User: The target is tRNA(adenine(34)) deaminase from Stappiaceae, and the binder is a nanobody. Residues are numbered sequentially along each chain.

Target sequence: MRALQHIDHHTFMSAALQEAEQAGFAGDLPIGAVVICDGEIVGRGRNRIRSRSDKLRHAEVEALETSRHVRASRHKDCVLYTTTEPCVMCLGTIIMADVRHVFFGLPDPARGGSDMMALVPYAADQIHTYEGGILARDSEQLWRRFEQRLP
Starting binder sequence: QVQLVESGGGSVQPGESLRLSCQASGRVLKIYFMAWYRQAPGKQRELVARINILGRINYGDSAWGRFTISRDNTRNTVYLQMTSLNVEDTAVYYCNGLIYSSSGYVTIAFYWGRGTQVTVSS

Backbone model:
């Protein structure tokens, strides 16, 4: 996608990292996400598993939920940024929300969606862009701070 | 950085065969899948075949049992054997892979080759 070749990864991943940092401050996992449509942030999300006592409260899900009204009213591809590779639940949610472009920070070979795409042709067919490593050191630093606060 | 390099394209007559190769270079940690896509003039890019880390193969509609994907894991290389070629197979053939790599910092991404032209004409 030629439009994605000029996208400002630093700006949008930095916004996802702000959400991740706030999740960490709240005692949740330091994971954040944003949804971008037409160069604008239209949804934000952060992990709230502990603060909401709900294991389904992943950053990606919240970002997709908060962007719903804009995504429903347009026909252009939207883009998701998340600070850690989406898990299988979140990749499925991304696919069902008709988001085909995913950028992330830290890879997660144990729980990430890459194995789903390797083994489920439907998933591989639906995702058009999947690229990690964006500001991954910043995401790693947030994880280190979170781990240092554990007993 | 990982690069996908295709080779083996060229011009042939209907009924002939070609074998395409694609090698992933760089510091590869894991290949989730490698695949061939093609794009004919004026058409959208379409899947030809995909082979995953377990060796399972998923063929696109255009392969019609005439094309076979295979791999050499020791060389991080995937092949497309094309037989009984016809004019409708004329396209740029692209290598694609979902690859876990380390080129400094570890990452996972889709990679695309630059493509190799296959032309079938009498």
């Amino acid at each position: 996608m030629r439009a994605l070749q000029h996208i400002d990864h630093h700006t949008f991943m930095s916004a996802a990292l702000q959400e991740a940092e706030q999740a960490g401050f709240a005692g949740d996992l330091p994971i954040g996400a944003v949804v971008i449509c037409d160069g604008e942030i239209v949804g934000r999300g952060r992990n709230r598993i502990r603060s909401r006592s709900d294991k389904l409260r992943h950053a990606e899900v919240e970002a997709l939920e908060t962007s719903r009204h804009v995504r429903a009213s347009r026909h252009k591809d939207c883009v998701l940024y998340t600070t850690t590779e989406p898990c299988v639940m979140c990749l499925g949610t991304i696919i069902m929300a008709d988001v085909r472009h995913v950028f992330f920070g830290l890879p997660d070979p144990a729980r990430g969606g890459s194995d789903m795409m390797a083994l489920v042709p439907y998933a591989a067919d639906q995702i058009h862009t999947y690229e990690g490593g964006i500001l991954a050191r910043d995401s790693e630093q947030l994880w280190r701070r979170f781990e240092q606060r554990l007993p | 950085q990982v690069q996908l390099v295709e080779s083996g394209g060229g011009s042939v007559q209907p009924g002939e065969s070609l074998r395409l190769s694609c090698q992933a270079s760089g510091r590869v940690l894991k290949i989730y899948f490698m695949a061939w896509y093609r794009q004919a003039p004026g058409k959208q890019r379409e899947l030809v075949a995909r082979i995953n880390i377990l060796g399972r193969i998923n063929y696109g509609d255009s392969a019609w049992g005439r094309f076979t994907i295979s791999r050499d894991n020791t060389r991080n290389t995937v092949y497309l054997q094309m037989t009984s070629l016809n004019v409708e197979d004329t396209a740029v053939y692209y290598c694609n892979g979902l690859i876990y790599s380390s080129s400094g910092y570890v990452t996972i991404a889709f990679y695309w080759g630059r493509g190799t032209q296959v032309t079938v004409s009498s």

The structures are computed models, and whether each edit helps or hurts binding is likewise a computed prediction that no measurement has confirmed. The first mutant puts lysine in place of Tyr32, in the binder's CDR1 loop. How does it fare?

Model: Predicted affinity decreases, so the starting design remains the current lead. The binder's Tyr32 lies against the target's Ser114, Asp115 and Ala118. Lys32 keeps Ala118 and forms a salt bridge with Asp115, but the binder's Lys30 loses its own salt bridge to that same aspartate. The likely reason is that a charge already supplied by a neighbor doesn't repay the loss of an aromatic ring.

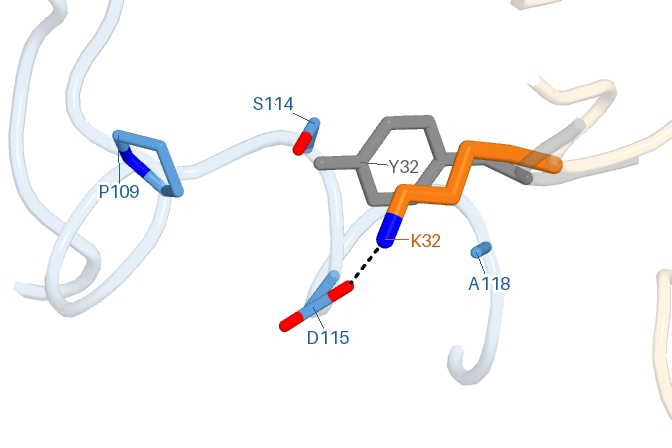
Lysine in place of Tyr32, with the old side chain in gray, the new one in orange, and the target's Pro109, Ser114, Asp115 and Ala118 in blue. The close-ups each come from a single predicted structure, whose polar contacts are dashed; the text counts only contacts that most of the models share.

User: Next, aspartate in place of Asn52, in CDR2. The two side chains are almost the same size. Does the swap matter?

Model: It matters a great deal: predicted affinity falls sharply, and the edit is dropped. The side chain of Asn52 hydrogen-bonds to the backbone of the target's Ala118. Asp52 loses that bond and only grazes Ala118 and Leu119, while the binder's Arg50 loses its salt bridge with the target's Asp125. Similar size doesn't make the two interchangeable; a negative charge probably suits this spot worse than a neutral amide.

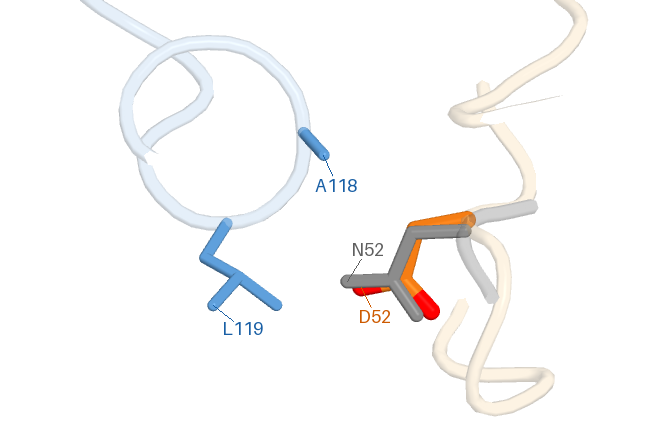
Aspartate in place of Asn52, near the target's Ala118 and Leu119.

User: What about threonine in place of Ala109, in CDR3?

Model: This one is disfavored by the calculation, and the current lead stands. Ala109 rests against the target's Glu131. Thr109 gives that up for a side-chain hydrogen bond to the backbone of Tyr130. Elsewhere, the binder's Phe33 loses contact with the target's Ala124, and its Tyr105 with Ala136. The new hydrogen bond apparently doesn't make up for the lost packing.

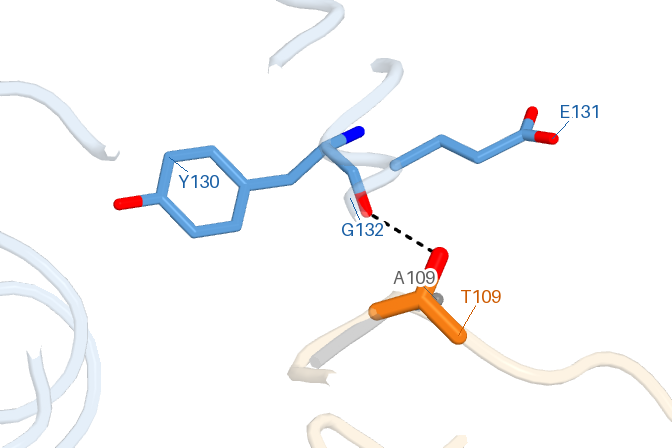
Threonine in place of Ala109, with the target's Tyr130, Glu131 and Gly132.

User: Now arginine in place of Val106, also in CDR3. What does a long, charged side chain do there?

Model: Predicted affinity increases, and this mutant becomes the current lead. The contacts say little about why. Val106 only brushes the target's Pro107, and Arg106 does no more. The one recorded gain is nearby, where the binder's Tyr100 now packs against Pro107 as well as Pro109. Position 106 seems to lie at the edge of the interface, where a charged side chain is at least tolerated.

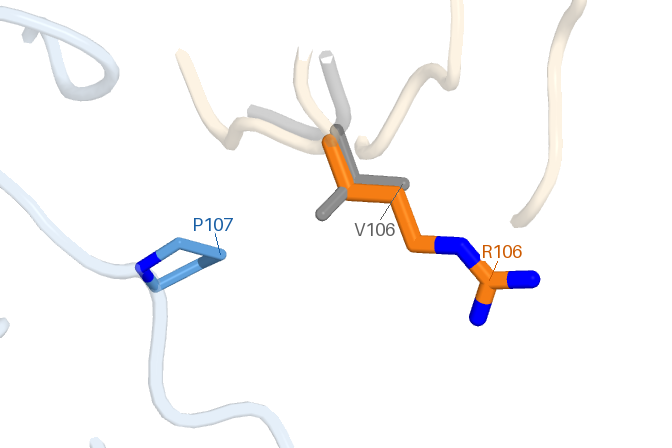
Arginine in place of Val106, near the target's Pro107.

User: With Arg106 in place, try phenylalanine in place of Tyr32. It keeps the ring and removes only the hydroxyl.

Model: Predicted affinity is essentially unchanged, so the edit isn't carried forward. Phe32 touches the same target residues as Tyr32: Ser114, Asp115 and Ala118. The binder's Ile108 also picks up Pro109, with no visible benefit. The hydroxyl made no recorded bond to the target, which fits its removal costing nothing; the ring appears to be the useful part.

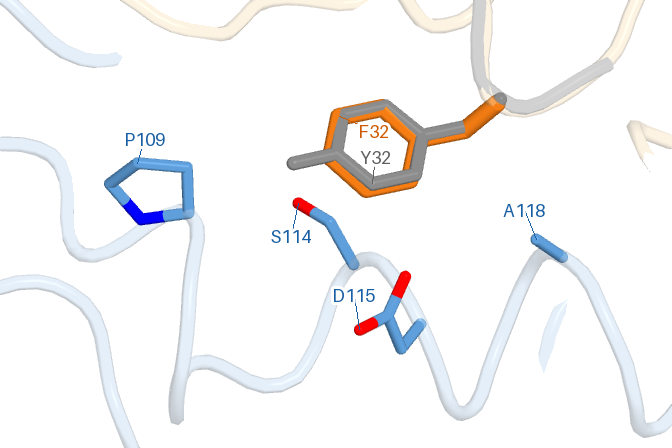
Phenylalanine in place of Tyr32, with the target's Pro109, Ser114, Asp115 and Ala118.

User: The following mutant has two edits in CDR3: leucine in place of Tyr100 and valine in place of Phe110. What happens?

Model: The pair is predicted to weaken binding, and the current lead holds. Tyr100 sits on the target's Pro107 and Pro109, while Leu100 finds no lasting contact. Phe110 covers Met117, Ile127, His128, Thr129 and Tyr130. Val110 keeps only Tyr130, along with the backbone-to-backbone hydrogen bond there. Two smaller side chains probably leave too much of the target's surface uncovered, though the share owed to each edit can't be separated.

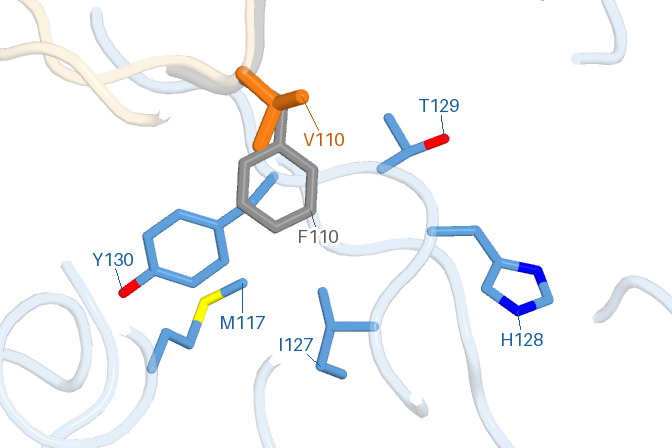
Valine in place of Phe110, with the target's Met117, Ile127, His128, Thr129 and Tyr130.

User: Another double mutant, this time in CDR1: arginine in place of Tyr32 and tryptophan in place of Phe33.

Model: Predicted affinity drops by a large margin, and neither edit is kept. In the current lead, Tyr32 lies on the target's Ser114, Asp115 and Ala118, and Phe33 on Met117 and Ala124. The model can't place either replacement reliably, so there are no new contacts to interpret. The result counts against the pair without showing which edit does the damage.

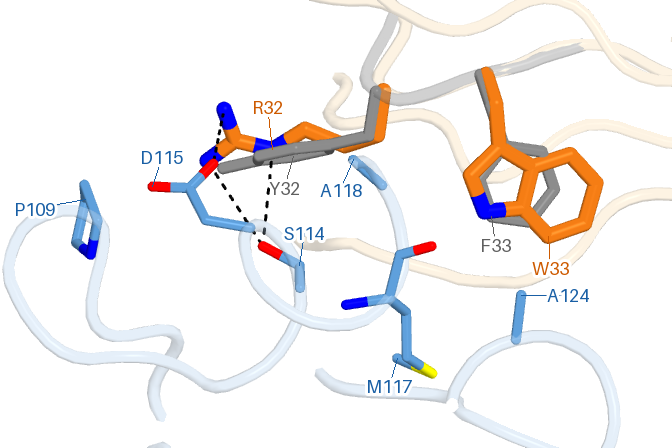
Arginine in place of Tyr32 and tryptophan in place of Phe33, near the target's Pro109, Ser114, Asp115, Met117, Ala118 and Ala124.

User: Back in CDR3, valine replaces Ala109 and methionine replaces Phe110. Does this combination work?

Model: It is favored by the calculation and becomes the current lead, now carrying Arg106, Val109 and Met110. Val109 still packs against the target's Glu131. Met110 gives up Met117 and Thr129 but keeps Ile127, His128, Tyr130 and the backbone hydrogen bond. Around them, the binder's Tyr37 gains a hydrogen bond to Asp125, Trp112 gains one to the backbone of His128, and Thr107 packs on Gly133, while Tyr100 loses Pro107. These new contacts may outweigh the lost ones, but the edits were made together and can't be credited singly.

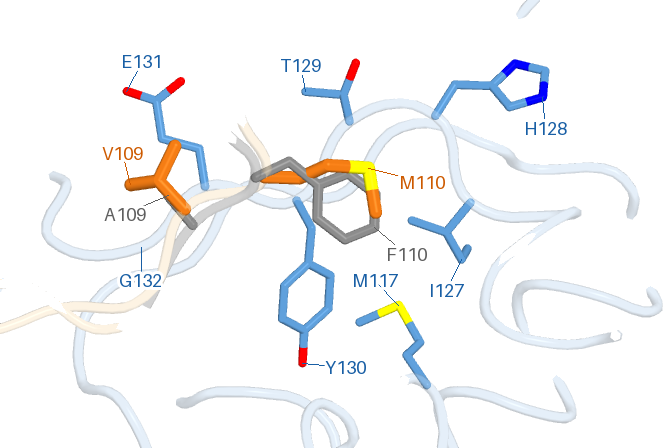
Methionine in place of Phe110 and valine in place of Ala109, with the target's Met117, Ile127, His128, Thr129, Tyr130, Glu131 and Gly132.

User: The background has changed, so phenylalanine in place of Tyr32 can be asked about again. Is the answer different?

Model: No, the prediction again shows no real difference, and Tyr32 stays. The ring keeps Ser114, Asp115 and Ala118 of the target with or without its hydroxyl. Seeing this in two backgrounds strengthens the inference that the hydroxyl is dispensable.

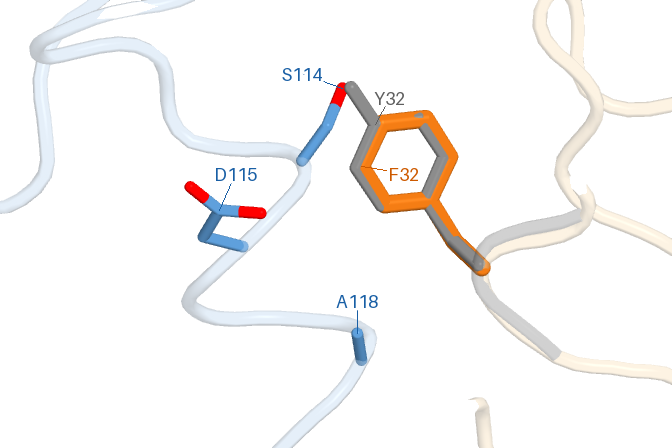
Phenylalanine in place of Tyr32 in the newer background, with the target's Ser114, Asp115 and Ala118.

User: Next is tyrosine in place of Ile108, at the heart of CDR3. Could a larger side chain reach more of the target?

Model: It does reach more, yet predicted affinity decreases, and the edit is set aside. Ile108 packs on the target's Pro107, Ser114 and Tyr130 and shares a backbone hydrogen bond with Gly132. Tyr108 keeps all of that and adds Glu85 and Phe104. Meanwhile, the binder's Lys30 and Arg50 lose their salt bridges with Asp115 and Asp125, and Leu98 comes away from Tyr130. The extra bulk probably costs more around it than it earns.

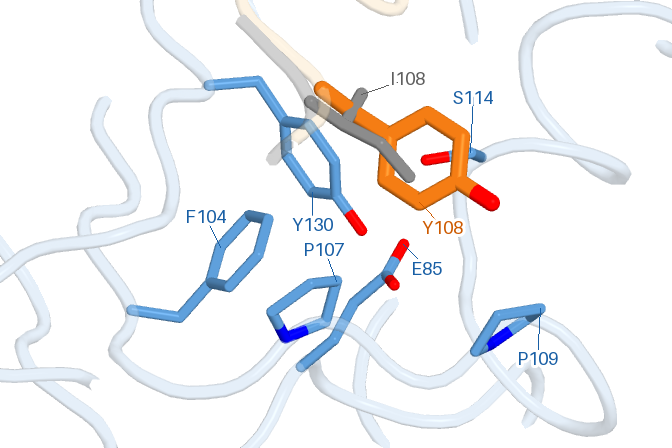
Tyrosine in place of Ile108, with the target's Glu85, Phe104, Pro107, Pro109, Ser114 and Tyr130.

User: What if phenylalanine replaces Arg106 while leucine replaces Val109?

Model: Predicted affinity falls steeply, leaving the current lead as it was. The edited positions themselves look much the same: Phe106 still only skims the target's Pro107, and Leu109 still packs on Glu131. The recorded losses are next door, where the binder's Thr107 leaves Gly133 and Ile108 leaves Ser114. Added bulk may disturb this stretch of the loop, but those contacts hardly account for so large a drop, and the two edits can't be told apart.

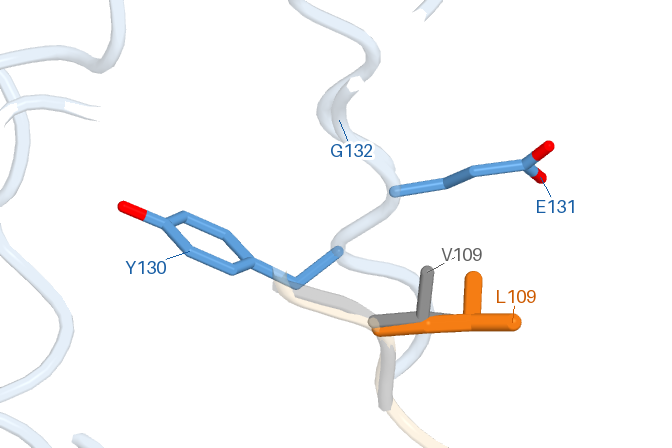
Leucine in place of Val109, with the target's Tyr130, Glu131 and Gly132.

User: Consider isoleucine in place of Tyr105, another CDR3 residue. How much does that tyrosine contribute?

Model: Very little, by this prediction: affinity comes out about level, and the edit isn't adopted. That is surprising, because Tyr105 packs on the target's Leu106, Ala136 and Arg137 and hydrogen-bonds to Glu140, whereas Ile105 merely grazes Gly133. The contacts don't explain why losing so much costs so little. Perhaps these interactions are weak ones at the margin of the interface.

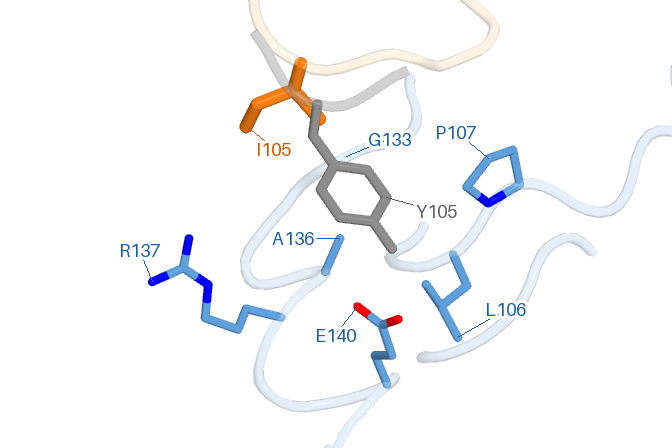
Isoleucine in place of Tyr105, with the target's Leu106, Pro107, Gly133, Ala136, Arg137 and Glu140.

User: Now a CDR2 pair: histidine in place of Arg50 and glutamate in place of Leu54.

Model: Predicted affinity increases, and the pair joins the current lead. Arg50 packs on the target's Ala124 and forms a salt bridge with Asp125. His50 gives these up, hydrogen-bonds through its side chain to the backbone of Met117, and packs on Ala118 and Pro121. Leu54 rests on Leu119, which Glu54 scarcely meets. The binder's Asn52 also gains packing on Ala118. A smaller, partly aromatic side chain may suit the surface around Ala118 better than a long charged one, though Glu54's share is unknown.

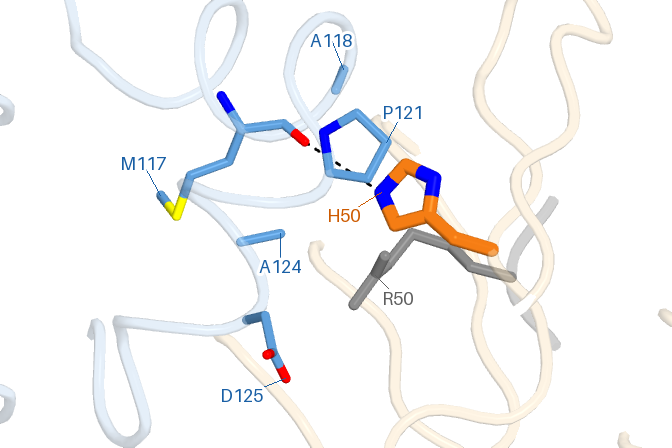
Histidine in place of Arg50, with the target's Met117, Ala118, Pro121, Ala124 and Asp125.

User: Suppose arginine returns in place of His50 and phenylalanine in place of Met110, with Glu54 and the rest left alone.

Model: The calculation strongly disfavors this mutant, so His50 and Met110 stay. Arg50 recovers the salt bridge with the target's Asp125 but loses the Met117 backbone bond and the packing on Ala118 and Pro121. Phe110 recovers Met117 and Thr129. Against that, the binder's Tyr37 and Trp112 lose their hydrogen bonds to Asp125 and the His128 backbone. Broader contact at position 110 evidently doesn't rescue the pair, and the blame can't be divided between the two edits.

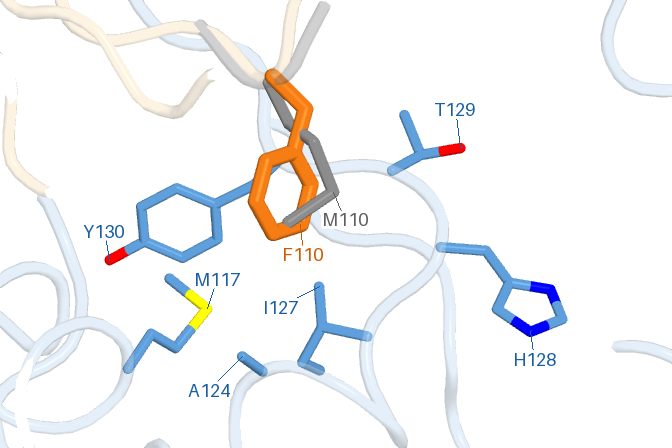
Phenylalanine in place of Met110, with the target's Met117, Ala124, Ile127, His128, Thr129 and Tyr130.

User: Return to CDR1, with lysine in place of Phe33 as the only edit.

Model: Predicted affinity drops severely, and Phe33 is retained. Its ring packs on the target's Met117 and Ala124. Lys33 touches Ala118 instead, and the binder's His50 loses both its hydrogen bond to the Met117 backbone and its packing on Ala118. A positive charge is probably a poor replacement for an aromatic ring against these hydrophobic residues.

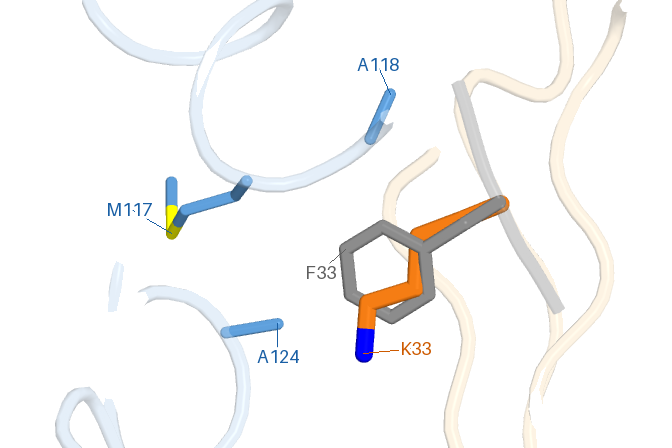
Lysine in place of Phe33, with the target's Met117, Ala118 and Ala124.

User: And isoleucine in place of Phe33, which stays hydrophobic but has no ring?

Model: Predicted affinity decreases here too, though less drastically than with lysine, and the current lead is unchanged. Ile33 barely reaches the target's Met117 and Ala124, and His50 again loses its hydrogen bond and its contact with Ala118. Being hydrophobic seems not to be enough; the breadth of the ring probably matters as well.

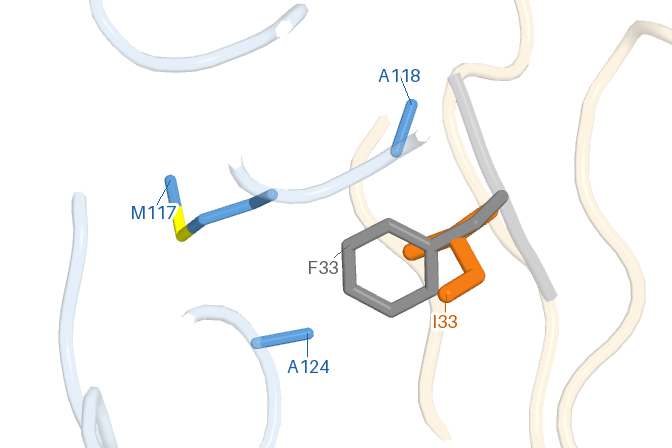
Isoleucine in place of Phe33, with the target's Met117, Ala118 and Ala124.

User: Which design comes out best overall, and how does it differ from the start?

Model: The best is the current lead, with His50, Glu54, Arg106, Val109 and Met110. Its predicted affinity is far higher than that of the starting design, and its modelled interface is confident.

Final binder sequence: QVQLVESGGGSVQPGESLRLSCQASGRVLKIYFMAWYRQAPGKQRELVAHINIEGRINYGDSAWGRFTISRDNTRNTVYLQMTSLNVEDTAVYYCNGLIYSSSGYRTIVMYWGRGTQVTVSS

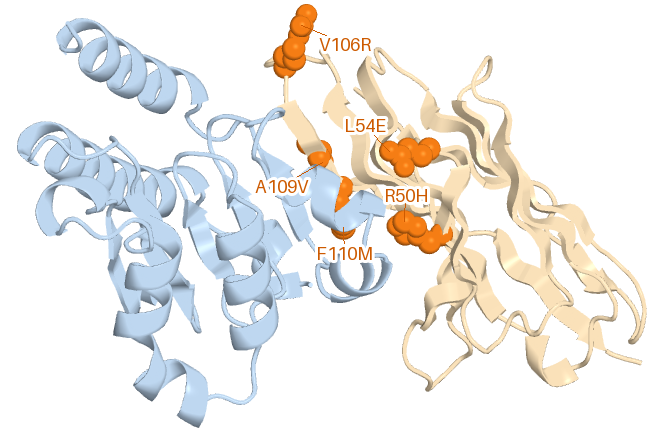
The whole final complex, with the target in pale blue, the binder in pale orange, and the side chains that differ from the start as orange spheres.

User: What, then, does this target want from a binder?

Model: The predictions favor aromatic rings in CDR1. At position 32, either tyrosine or phenylalanine serves against Ser114, Asp115 and Ala118, while lysine is worse. Position 33 favors phenylalanine on Met117 and Ala124; isoleucine falls short, and lysine falls much further.

In CDR2, keep Asn52 for its bond to the Ala118 backbone, and avoid aspartate there. Histidine at 50 is favored alongside Glu54, but that pair was never separated.

In CDR3, Ile108 fits the groove of Pro107, Ser114 and Tyr130 better than tyrosine does. Val109 and Met110 are favored together, next to Glu131 and the Ile127 to Tyr130 stretch. Threonine at 109 is disfavored in the original background, and the results for leucine at 109 and valine at 110 are poor but come from double edits. Arginine is favored at 106 even though it makes little contact, while position 105 tolerates isoleucine in place of tyrosine.

The broader lesson is to avoid judging an edit by its own new contacts. Tyr108 gains neighbors and Lys32 gains a salt bridge, yet both are predicted to bind less well. What the surrounding residues keep or lose deserves equal attention.